# A nanobody against a Flammeovirga TerB family protein

A threonine at the start of a helix marked this site, offering hydrogen-bonding groups right beside a patch of nonpolar side chains. It belonged to the target, a TerB family tellurite resistance protein from Flammeovirga, possibly represented here by a single domain. Every structure and outcome below came from computation, and none was measured experimentally.

Target sequence: MLFEKNEKKAVVKVVNDMMLSDGVIDVQEVVYLSLLKKKFKFDDKFIEESKKLTTSDSVSILKGMPDQKKEWVMKILFEMANVDNDFDANEKILLENIRVLIDYKG

Starting nanobody: QVQLQESGGGLVEAGGSLRLSCLGSGLISSILAVGWFRQAPGKEREFVASIAIGTGRTNYADSVKGRFTISRDNAKNTVYLQMSSLKPEDTAVYYCAGILEGFKLVWGQGTQVTVSS

Structure prediction before any mutation:
Amino acid sequence: MLFEKNEKKAVVKVVNDMMLSDGVIDVQEVVYLSLLKKKFKFDDKFIEESKKLTTSDSVSILKGMPDQKKEWVMKILFEMANVDNDFDANEKILLENIRVLIDYKG
Amino acid sequence: QVQLQESGGGLVEAGGSLRLSCLGSGLISSILAVGWFRQAPGKEREFVASIAIGTGRTNYADSVKGRFTISRDNAKNTVYLQMSSLKPEDTAVYYCAGILEGFKLVWGQGTQVTVSS
Repeated sequence: MLFEKNEKKAVVKVVNDMMLSDGVIDVQEVVYLSLLKKKFKFDDKFIEESKKLTTSDSVSILKGMPDQKKEWVMKILFEMANVDNDFDANEKILLENIRVLIDYKG
Repeated sequence: QVQLQESGGGLVEAGGSLRLSCLGSGLISSILAVGWFRQAPGKEREFVASIAIGTGRTNYADSVKGRFTISRDNAKNTVYLQMSSLKPEDTAVYYCAGILEGFKLVWGQGTQVTVSS
């Protein structure tokens, strides 16, 4: 499954916003960003460029994707949130709202 | 800053209806989505419904689908939860939460809904 460059930036932005949403960086969440770096084959400069997107722009890009890509993104976000079976209430809330923001029905 | 205030809670008999309101104030243009959540005593907070402010897209928990309707009035900066066919199991404190830029969360204070059998 191939992501366009703007789609990759939006995914990186959304993952980064979710990691930082409570102000605490979890080591396992950093591991997921490293996995994205390998899958999308980008460098730290691309991460910095992705941070220039707003959350609003990023969810709009993800909303325009086919459902298969949206499903992949939701699975990554869910796995990141549930990495040690300590799935806190704020992460559950974010996932349910991200589903609505990107218009993912599955 | 964004502030949310719930209202409309109360005591209602099973089978009855209530409408909850979530009024936003402050920098409300930063709100991407609003969700309703509820927490019964001794239970975890659970998702009820959400709405994307820009598009009007909605999502519901299976337990409330067909009975509850989330809606928005952007002119009044208010999100509503219309609850119908209420059951004792719906008894909880209901919270609205706003999802902001950066996925920052803002919570309201909560409103009690009590459904008597």

Residues were numbered sequentially along each chain, without an antibody numbering scheme.

That threonine, the target's Thr55, met Glu101, Gly102 and Phe103 of the binder's CDR3 and Leu32 of its CDR1. The binder's CDR2 and framework lay along the target helix running from Ile93 to Leu101. Each mutant was made from, and compared with, the best design up to that point, called the parent sequence.

## 1. S50R+R57W+G102S+F103L

S50R+R57W+G102S+F103L ranked far worse than the starting sequence, and the model found no reliable pose for it. In the parent, the binder's Phe103 had rested against the target's Val14, Asp17, Met18, Thr55, Val59, Leu94 and Ile98, a mostly nonpolar pocket that leucine might fill less well. In CDR2, tryptophan could not reproduce Arg57's salt bridge to the target's Asp103, and arginine added bulk at position 50. With Gly102 also changed, no single cause could be identified.

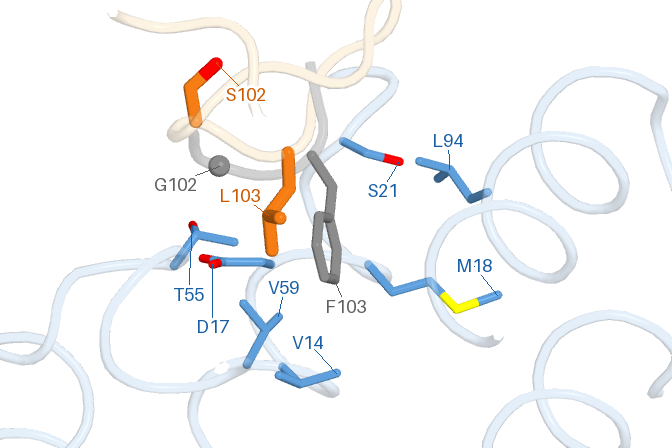
F103L and G102S laid onto the parent's pose near the target's Val14, Met18, Thr55 and Leu94, with old side chains gray, new ones orange and target residues blue. Throughout, dashed lines are the polar contacts of just the one model drawn; the text counts only contacts that most of the models share.

## 2. I99Y

I99Y was predicted to be very harmful and left the binder without a dependable placement. Ile99, in CDR3, had packed against the target's Leu94 and Asn97. A long, rigid tyrosine probably did not fit so close to the helix.

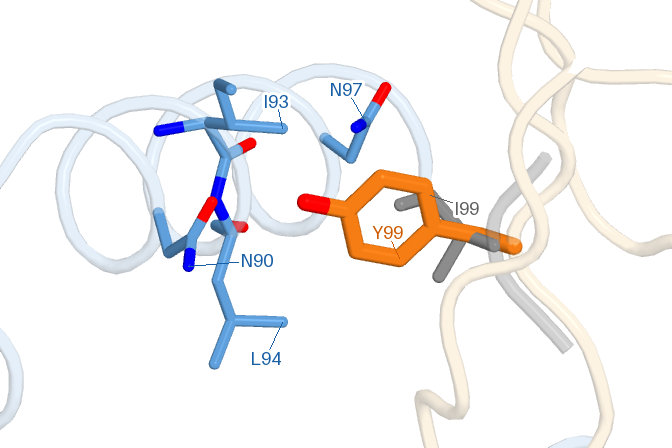
I99Y beside the target's Asn90, Ile93, Leu94 and Asn97.

## 3. L32F

With L32F, the binder was much less likely to bind, by the model, and its pose became uncertain. Leu32 of CDR1 had nestled against the target's Thr55, Ser56 and Leu101. Phenylalanine is also hydrophobic, so its size and flat shape were the likelier problem.

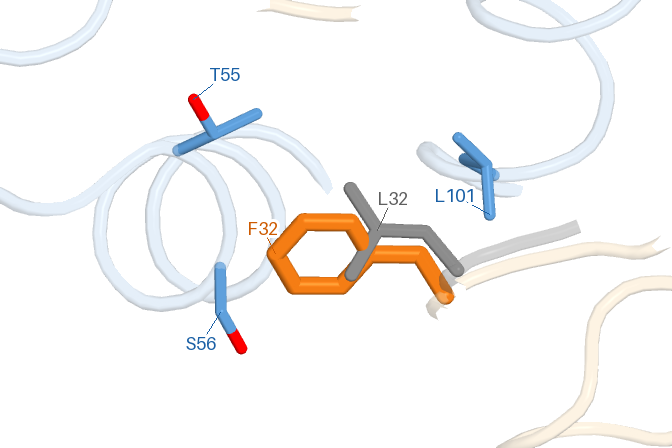
L32F with the target's Thr55, Ser56 and Leu101.

## 4. G35R+I99T+G102S+L105F

G35R+I99T+G102S+L105F underperformed badly in silico, with no convincing complex. The binder's Gly35 had only grazed the target's Asn97, and there may have been little room for arginine. The other mutations altered CDR3 residues that had touched the target: Ile99 at Leu94 and Asn97, Gly102 at Thr55, and Leu105 at Asn90, Ile93 and Leu94. Their effects could not be separated.

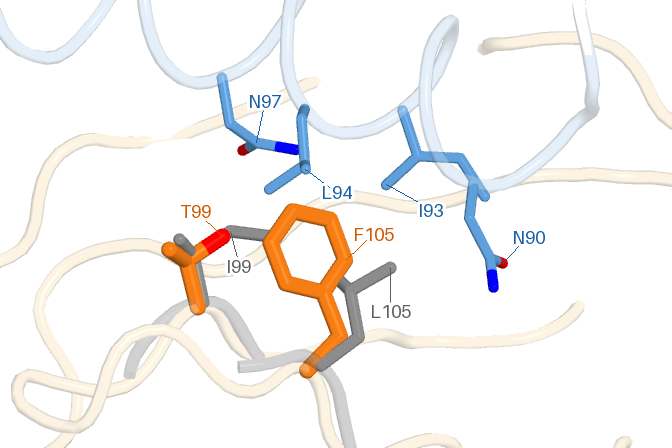
L105F and I99T laid onto the parent's pose near the target's Asn90, Ile93, Leu94 and Asn97.

## 5. A33L+V34M+R57N+I99L

A33L+V34M+R57N+I99L ranked better and became the parent sequence. In CDR1, Leu33 met the target's Asn97 and Leu101 as alanine had, but with more nonpolar surface, while Met34 made no consistent contact. In CDR2, Arg57 had packed against the target's Val100, Asp103 and Lys105 and formed a salt bridge with Asp103. The shorter, neutral Asn57 instead hydrogen-bonded to Asp103 and to the backbone of Val100. In CDR3, Leu99 kept the target's Leu94 but let go of Asn97.

Elsewhere, the binder's Phe47 moved from the target's Glu96 to Ile93, its Asn59 lost a hydrogen bond to Glu96, and its Phe103 lost touch with Val59. Closer packing and the new hydrogen bonds may have outweighed these losses, but the gain could be assigned only to the whole set.

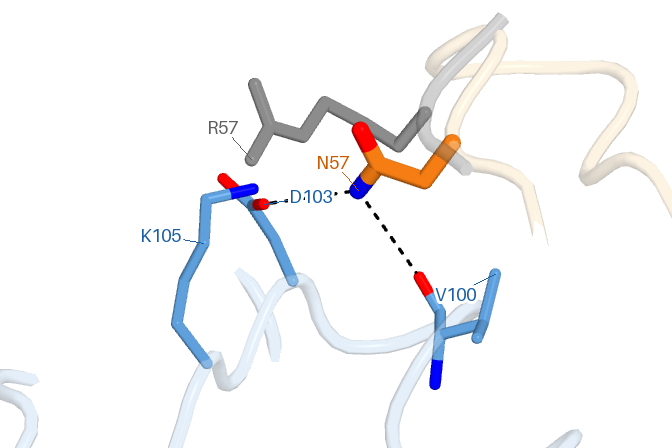
R57N beside the target's Val100, Asp103 and Lys105.

## 6. L105Y

L105Y outperformed the parent in silico and was carried forward. Leu105 of CDR3 no longer had a steady contact in the parent, and tyrosine only brushed the target's Ile93 and Asn97. The binder's Phe103, however, regained the target's Val59. The tyrosine may have helped seat the loop, since its own contacts hardly explained the gain.

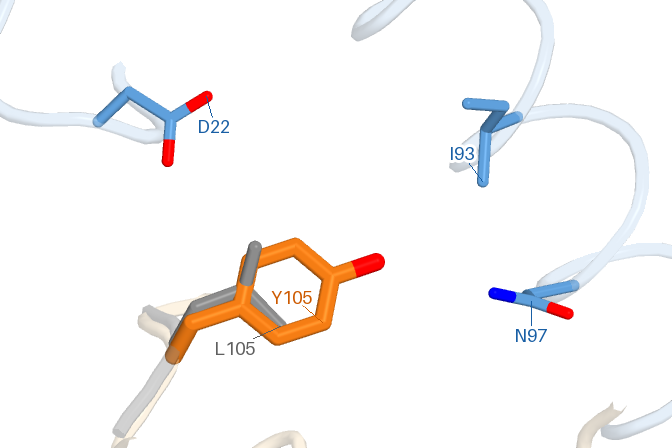
L105Y near the target's Asp22, Ile93 and Asn97.

## 7. L33Y+S50P+E101M+F103W

L33Y+S50P+E101M+F103W was predicted to be strongly harmful, and no trustworthy pose emerged. Proline lacked the hydroxyl of the binder's Ser50, which had hydrogen-bonded to the target's Asn97. Methionine likewise lacked the carboxylate that Glu101 had offered the target's Thr55. Larger side chains at binder positions 33 and 103 might also have crowded the interface.

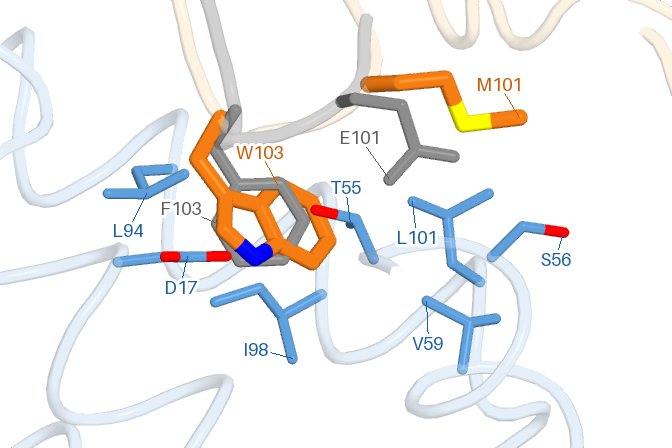
F103W and E101M with the target's Asp17, Thr55, Ser56, Val59, Leu94, Ile98 and Leu101.

## 8. L33F

L33F ranked far below the parent. The binder's Phe33 still packed against the target's Asn97 and Leu101, just as leucine had, so the contacts did not explain the drop. One possibility was that a rigid ring fitted awkwardly between the same neighbours.

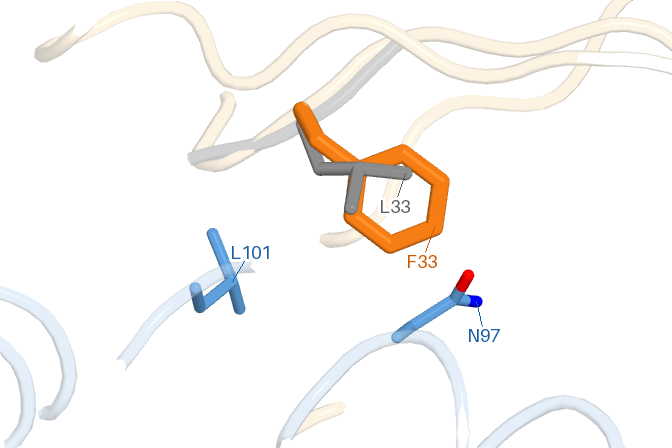
L33F against the target's Asn97 and Leu101.

## 9. S50H

S50H made the design less likely to bind, by the model. Histidine at this CDR2 position kept serine's hydrogen bond to the target's Asn97 and added packing against Glu96 and Asn97, while the binder's Leu99 also reached Asn97. More contact did not mean a better design, perhaps because the ring was cramped where serine had fitted easily.

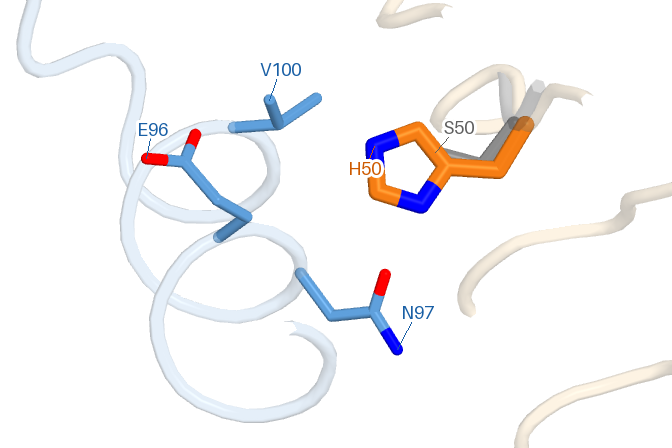
S50H beside the target's Glu96, Asn97 and Val100.

## 10. T58S+L99G+G102L+F103V

T58S+L99G+G102L+F103V fell far short of the parent in silico and could not be placed with confidence. The binder's Thr58 had scarcely reached the target's Val100, so CDR3 was the likelier source of trouble. There, glycine removed the side chain that had covered the target's Leu94, and valine shrank the one in the pocket. Leucine may also have restricted the backbone at Gly102, which had hydrogen-bonded to the target's Thr55.

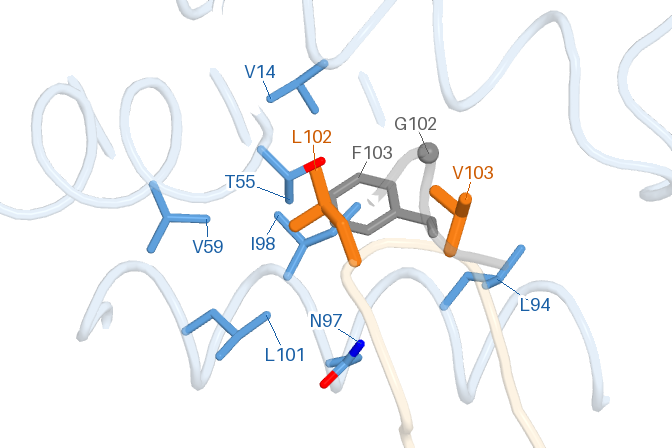
F103V and G102L among the target's Val14, Thr55, Val59, Leu94, Ile98 and Leu101.

## 11. T58I+N59Y+E101W+Y105F

T58I+N59Y+E101W+Y105F ranked much worse, with its pose unresolved. The binder's Glu101 had lain against the target's Thr54 and Thr55 and hydrogen-bonded to both the backbone and side chain of Thr55, a role tryptophan was poorly suited to take over. Changes to the binder's Asn59, which had packed on the target's Val100, and to the lightly engaged Thr58 and Tyr105 could also have contributed.

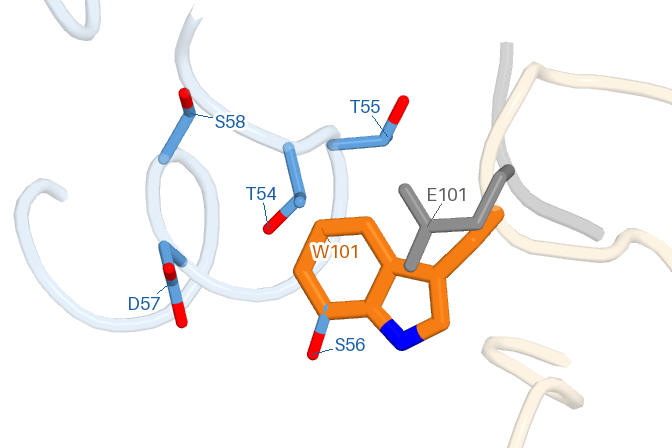
E101W laid onto the parent's pose beside the target's Thr54, Thr55 and Ser56.

## 12. L33A

The reversion L33A was predicted to be harmful. The binder's Leu33 had packed against the target's Asn97 and Leu101, whereas alanine made only glancing contact with Leu101. This isolated the value of leucine in the current parent and suggested that it had contributed to the gain in mutant 5.

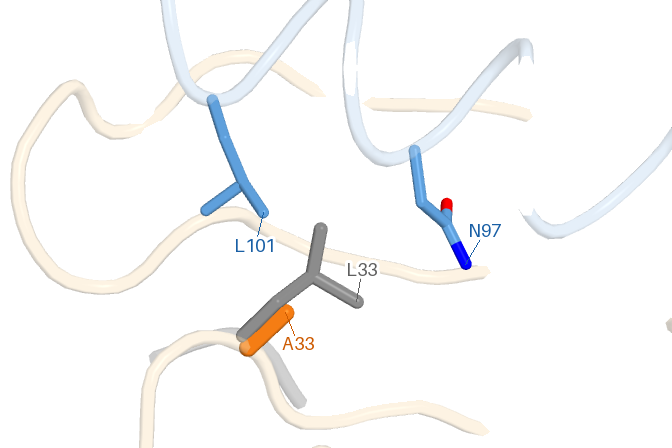
L33A near the target's Asn97 and Leu101.

## 13. L33M

L33M ranked about level with the parent, which was kept. The binder's Met33 retained the target's Asn97 and Leu101 and also reached Val100, while its Asn59 gained a hydrogen bond to Asn97. A flexible nonpolar chain of similar size apparently served as well as leucine, although the extra contacts brought no clear advantage.

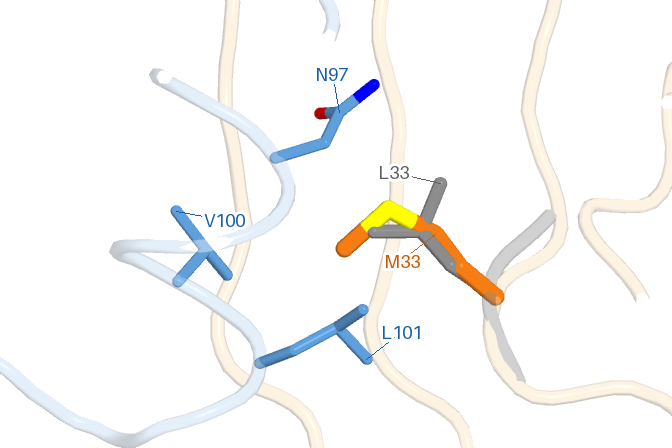
L33M with the target's Asn97, Val100 and Leu101.

## 14. L33H

L33H left the binder far less likely to bind, by the model. Histidine touched the same target residues as methionine had, but two hydrogen bonds to the target's backbone disappeared: from the binder's Asn57 to Val100, and from its Lys104 to Leu20. Taken with the alanine, phenylalanine and methionine results, this suggested that position 33 needed a medium-sized nonpolar chain and accommodated rings poorly.

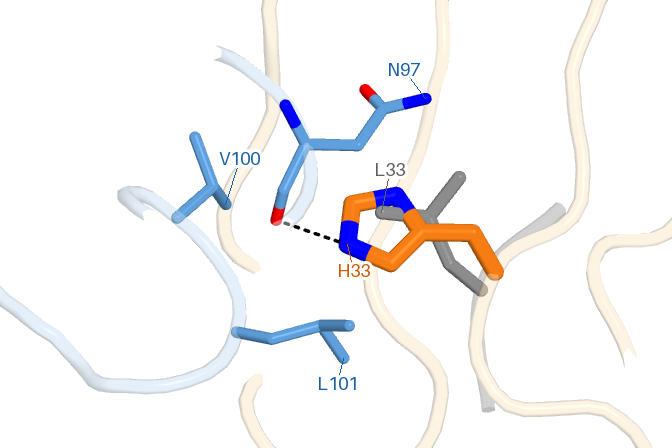
L33H with the target's Asn97, Val100 and Leu101.

## 15. T55W+E101R+G102T+F103N

T55W+E101R+G102T+F103N underperformed heavily in silico and yielded no credible pose. Arginine reversed the charge at the binder's Glu101, threonine replaced the flexible Gly102, and asparagine put a polar amide where Phe103 had met a mostly nonpolar pocket. The binder's own Thr55, in CDR2, had packed against the target's Lys63 and became much bulkier. Any of these could have disrupted the fit.

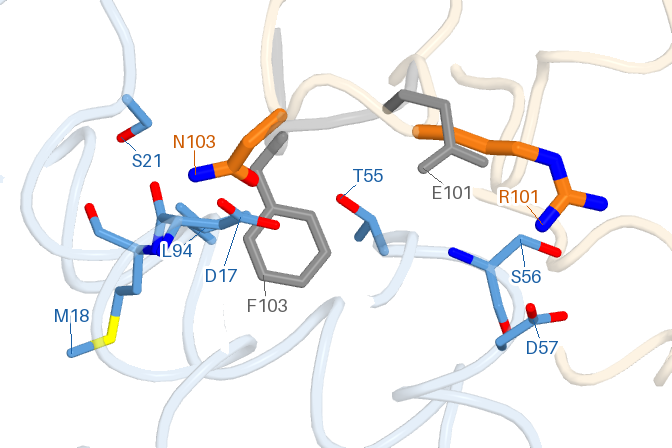
F103N and E101R laid onto the parent's pose near the target's Asp17, Met18, Thr55, Ser56 and Leu94.

## 16. E101L

E101L alone was predicted to be severely harmful, and the pose was no longer well defined. Leucine could not replace the hydrogen bonds from the binder's Glu101 to the target's Thr55. Backbone NH groups at the start of a helix lack partners within it, and a carboxylate suits both them and a threonine hydroxyl. Losing that match was the probable cause.

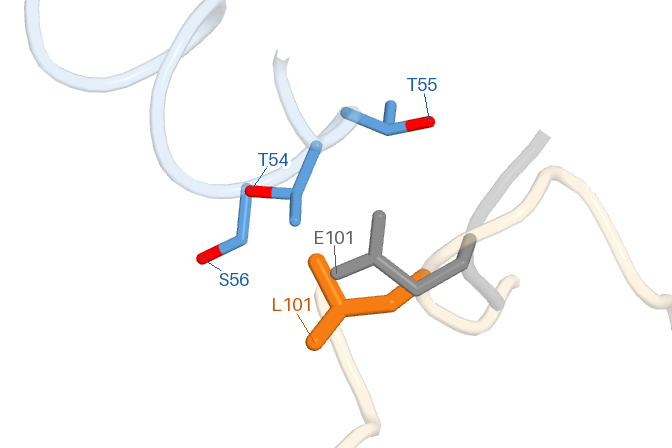
E101L laid onto the parent's pose beside the target's Thr54, Thr55 and Ser56.

## 17. N59H

N59H was predicted to be harmless but offered no gain, so the parent stayed. In CDR2, Asn59 had packed against the target's Val100, and histidine leaned on Glu96 instead. The exchange suggested that this position had some freedom in its choice of partner.

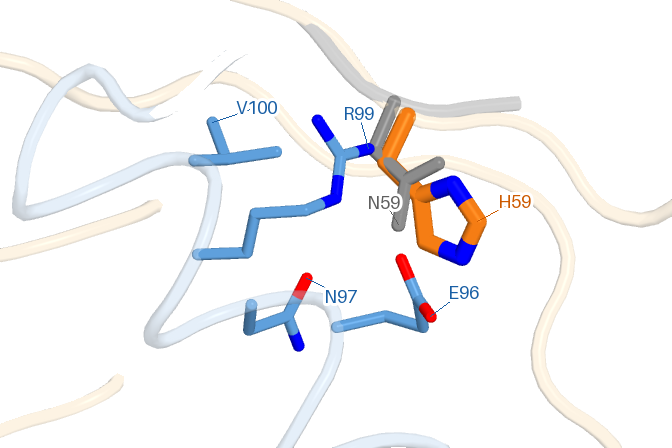
N59H near the target's Glu96, Asn97, Arg99 and Val100.

## 18. L32W+T55Y+N57E+F103W

L32W+T55Y+N57E+F103W ranked far worse, and the binder shifted on the target. Its Trp103 still occupied the pocket, losing the target's Met18 and gaining Leu101, while its Trp32 lost Leu101. The binder's Tyr55 left the target's Lys63 and only skimmed Ser60. Its Glu57 formed a salt bridge with Lys63 in place of asparagine's hydrogen bonds to Val100 and Asp103.

The framework made new contacts, including a salt bridge from Glu44 to the target's Lys92, but the binder's Leu33 and Ser50 both lost the target's Asn97. The larger rings may have displaced the binder, though no mutation was isolated.

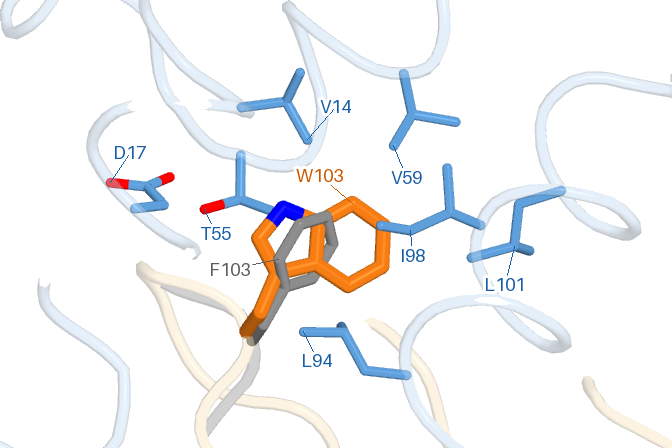
F103W among the target's Val14, Asp17, Thr55, Val59, Leu94, Ile98 and Leu101.

## 19. A52F+T55W+E101Q+F103L

A52F+T55W+E101Q+F103L was much less likely to bind, by the model, which settled on no firm pose. Large rings replaced CDR2's Ala52 and Thr55, which had lain against the target's Leu101 and Lys63 respectively. In CDR3, glutamine kept the shape of Glu101 without its charge, and leucine reduced the side chain in the pocket. Crowding and weaker anchoring were both plausible.

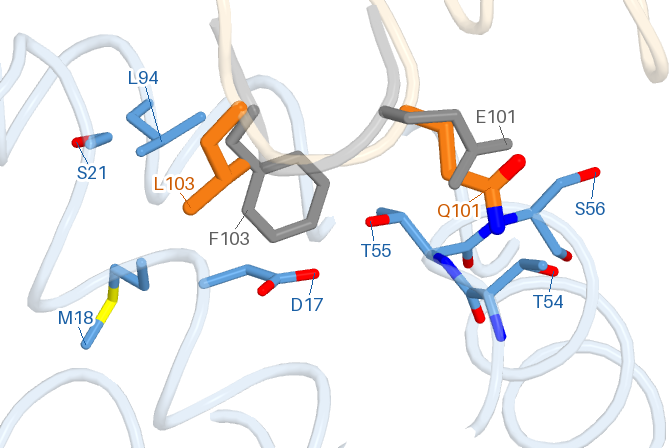
F103L and E101Q laid onto the parent's pose near the target's Asp17, Met18, Thr54, Thr55 and Leu94.

## The final design and the target's preferences

The best design was mutant 6, carrying A33L+V34M+R57N+I99L+L105Y. It ranked far better than the starting nanobody, and its interface was predicted with confidence.

Final sequence: QVQLQESGGGLVEAGGSLRLSCLGSGLISSILLMGWFRQAPGKEREFVASIAIGTGNTNYADSVKGRFTISRDNAKNTVYLQMSSLKPEDTAVYYCAGLLEGFKYVWGQGTQVTVSS

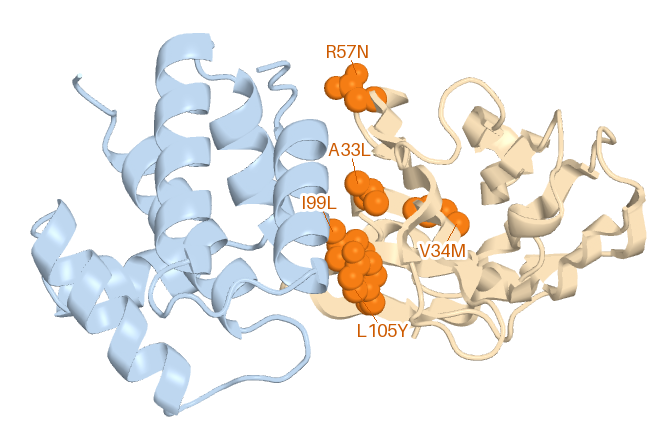
The final complex, with the target pale blue, the binder pale orange and side chains that differ from the start shown as orange spheres.

The predictions favored a CDR3 with Glu101 and the Gly102 backbone hydrogen-bonded to the target's Thr55, and Phe103 in the pocket around the target's Val14, Met18, Val59, Leu94 and Ile98. Every mutant that changed one of these three ranked far worse, though only Glu101 was tested alone. Tyrosine was preferred to leucine at binder position 105, despite little direct contact.

Along the target's Ile93 to Leu101 helix, the model favored medium-sized aliphatic side chains on the binder: leucine at 32, leucine or methionine at 33, and leucine or isoleucine at 99. Framework Phe37 and Phe47 covered the target's Ile93. Compact polar residues completed the fit, with the binder's Ser50 at the target's Asn97 and its Asn57 at Val100 and Asp103, while binder position 59 accepted asparagine or histidine.

The changes to avoid, according to the predictions, were aromatic rings at binder positions 32, 33, 50 and 99, shrinking Leu33 to alanine, and replacing Glu101 with a nonpolar side chain. On this surface, matching shape and hydrogen bonds appeared to matter more than adding contacts.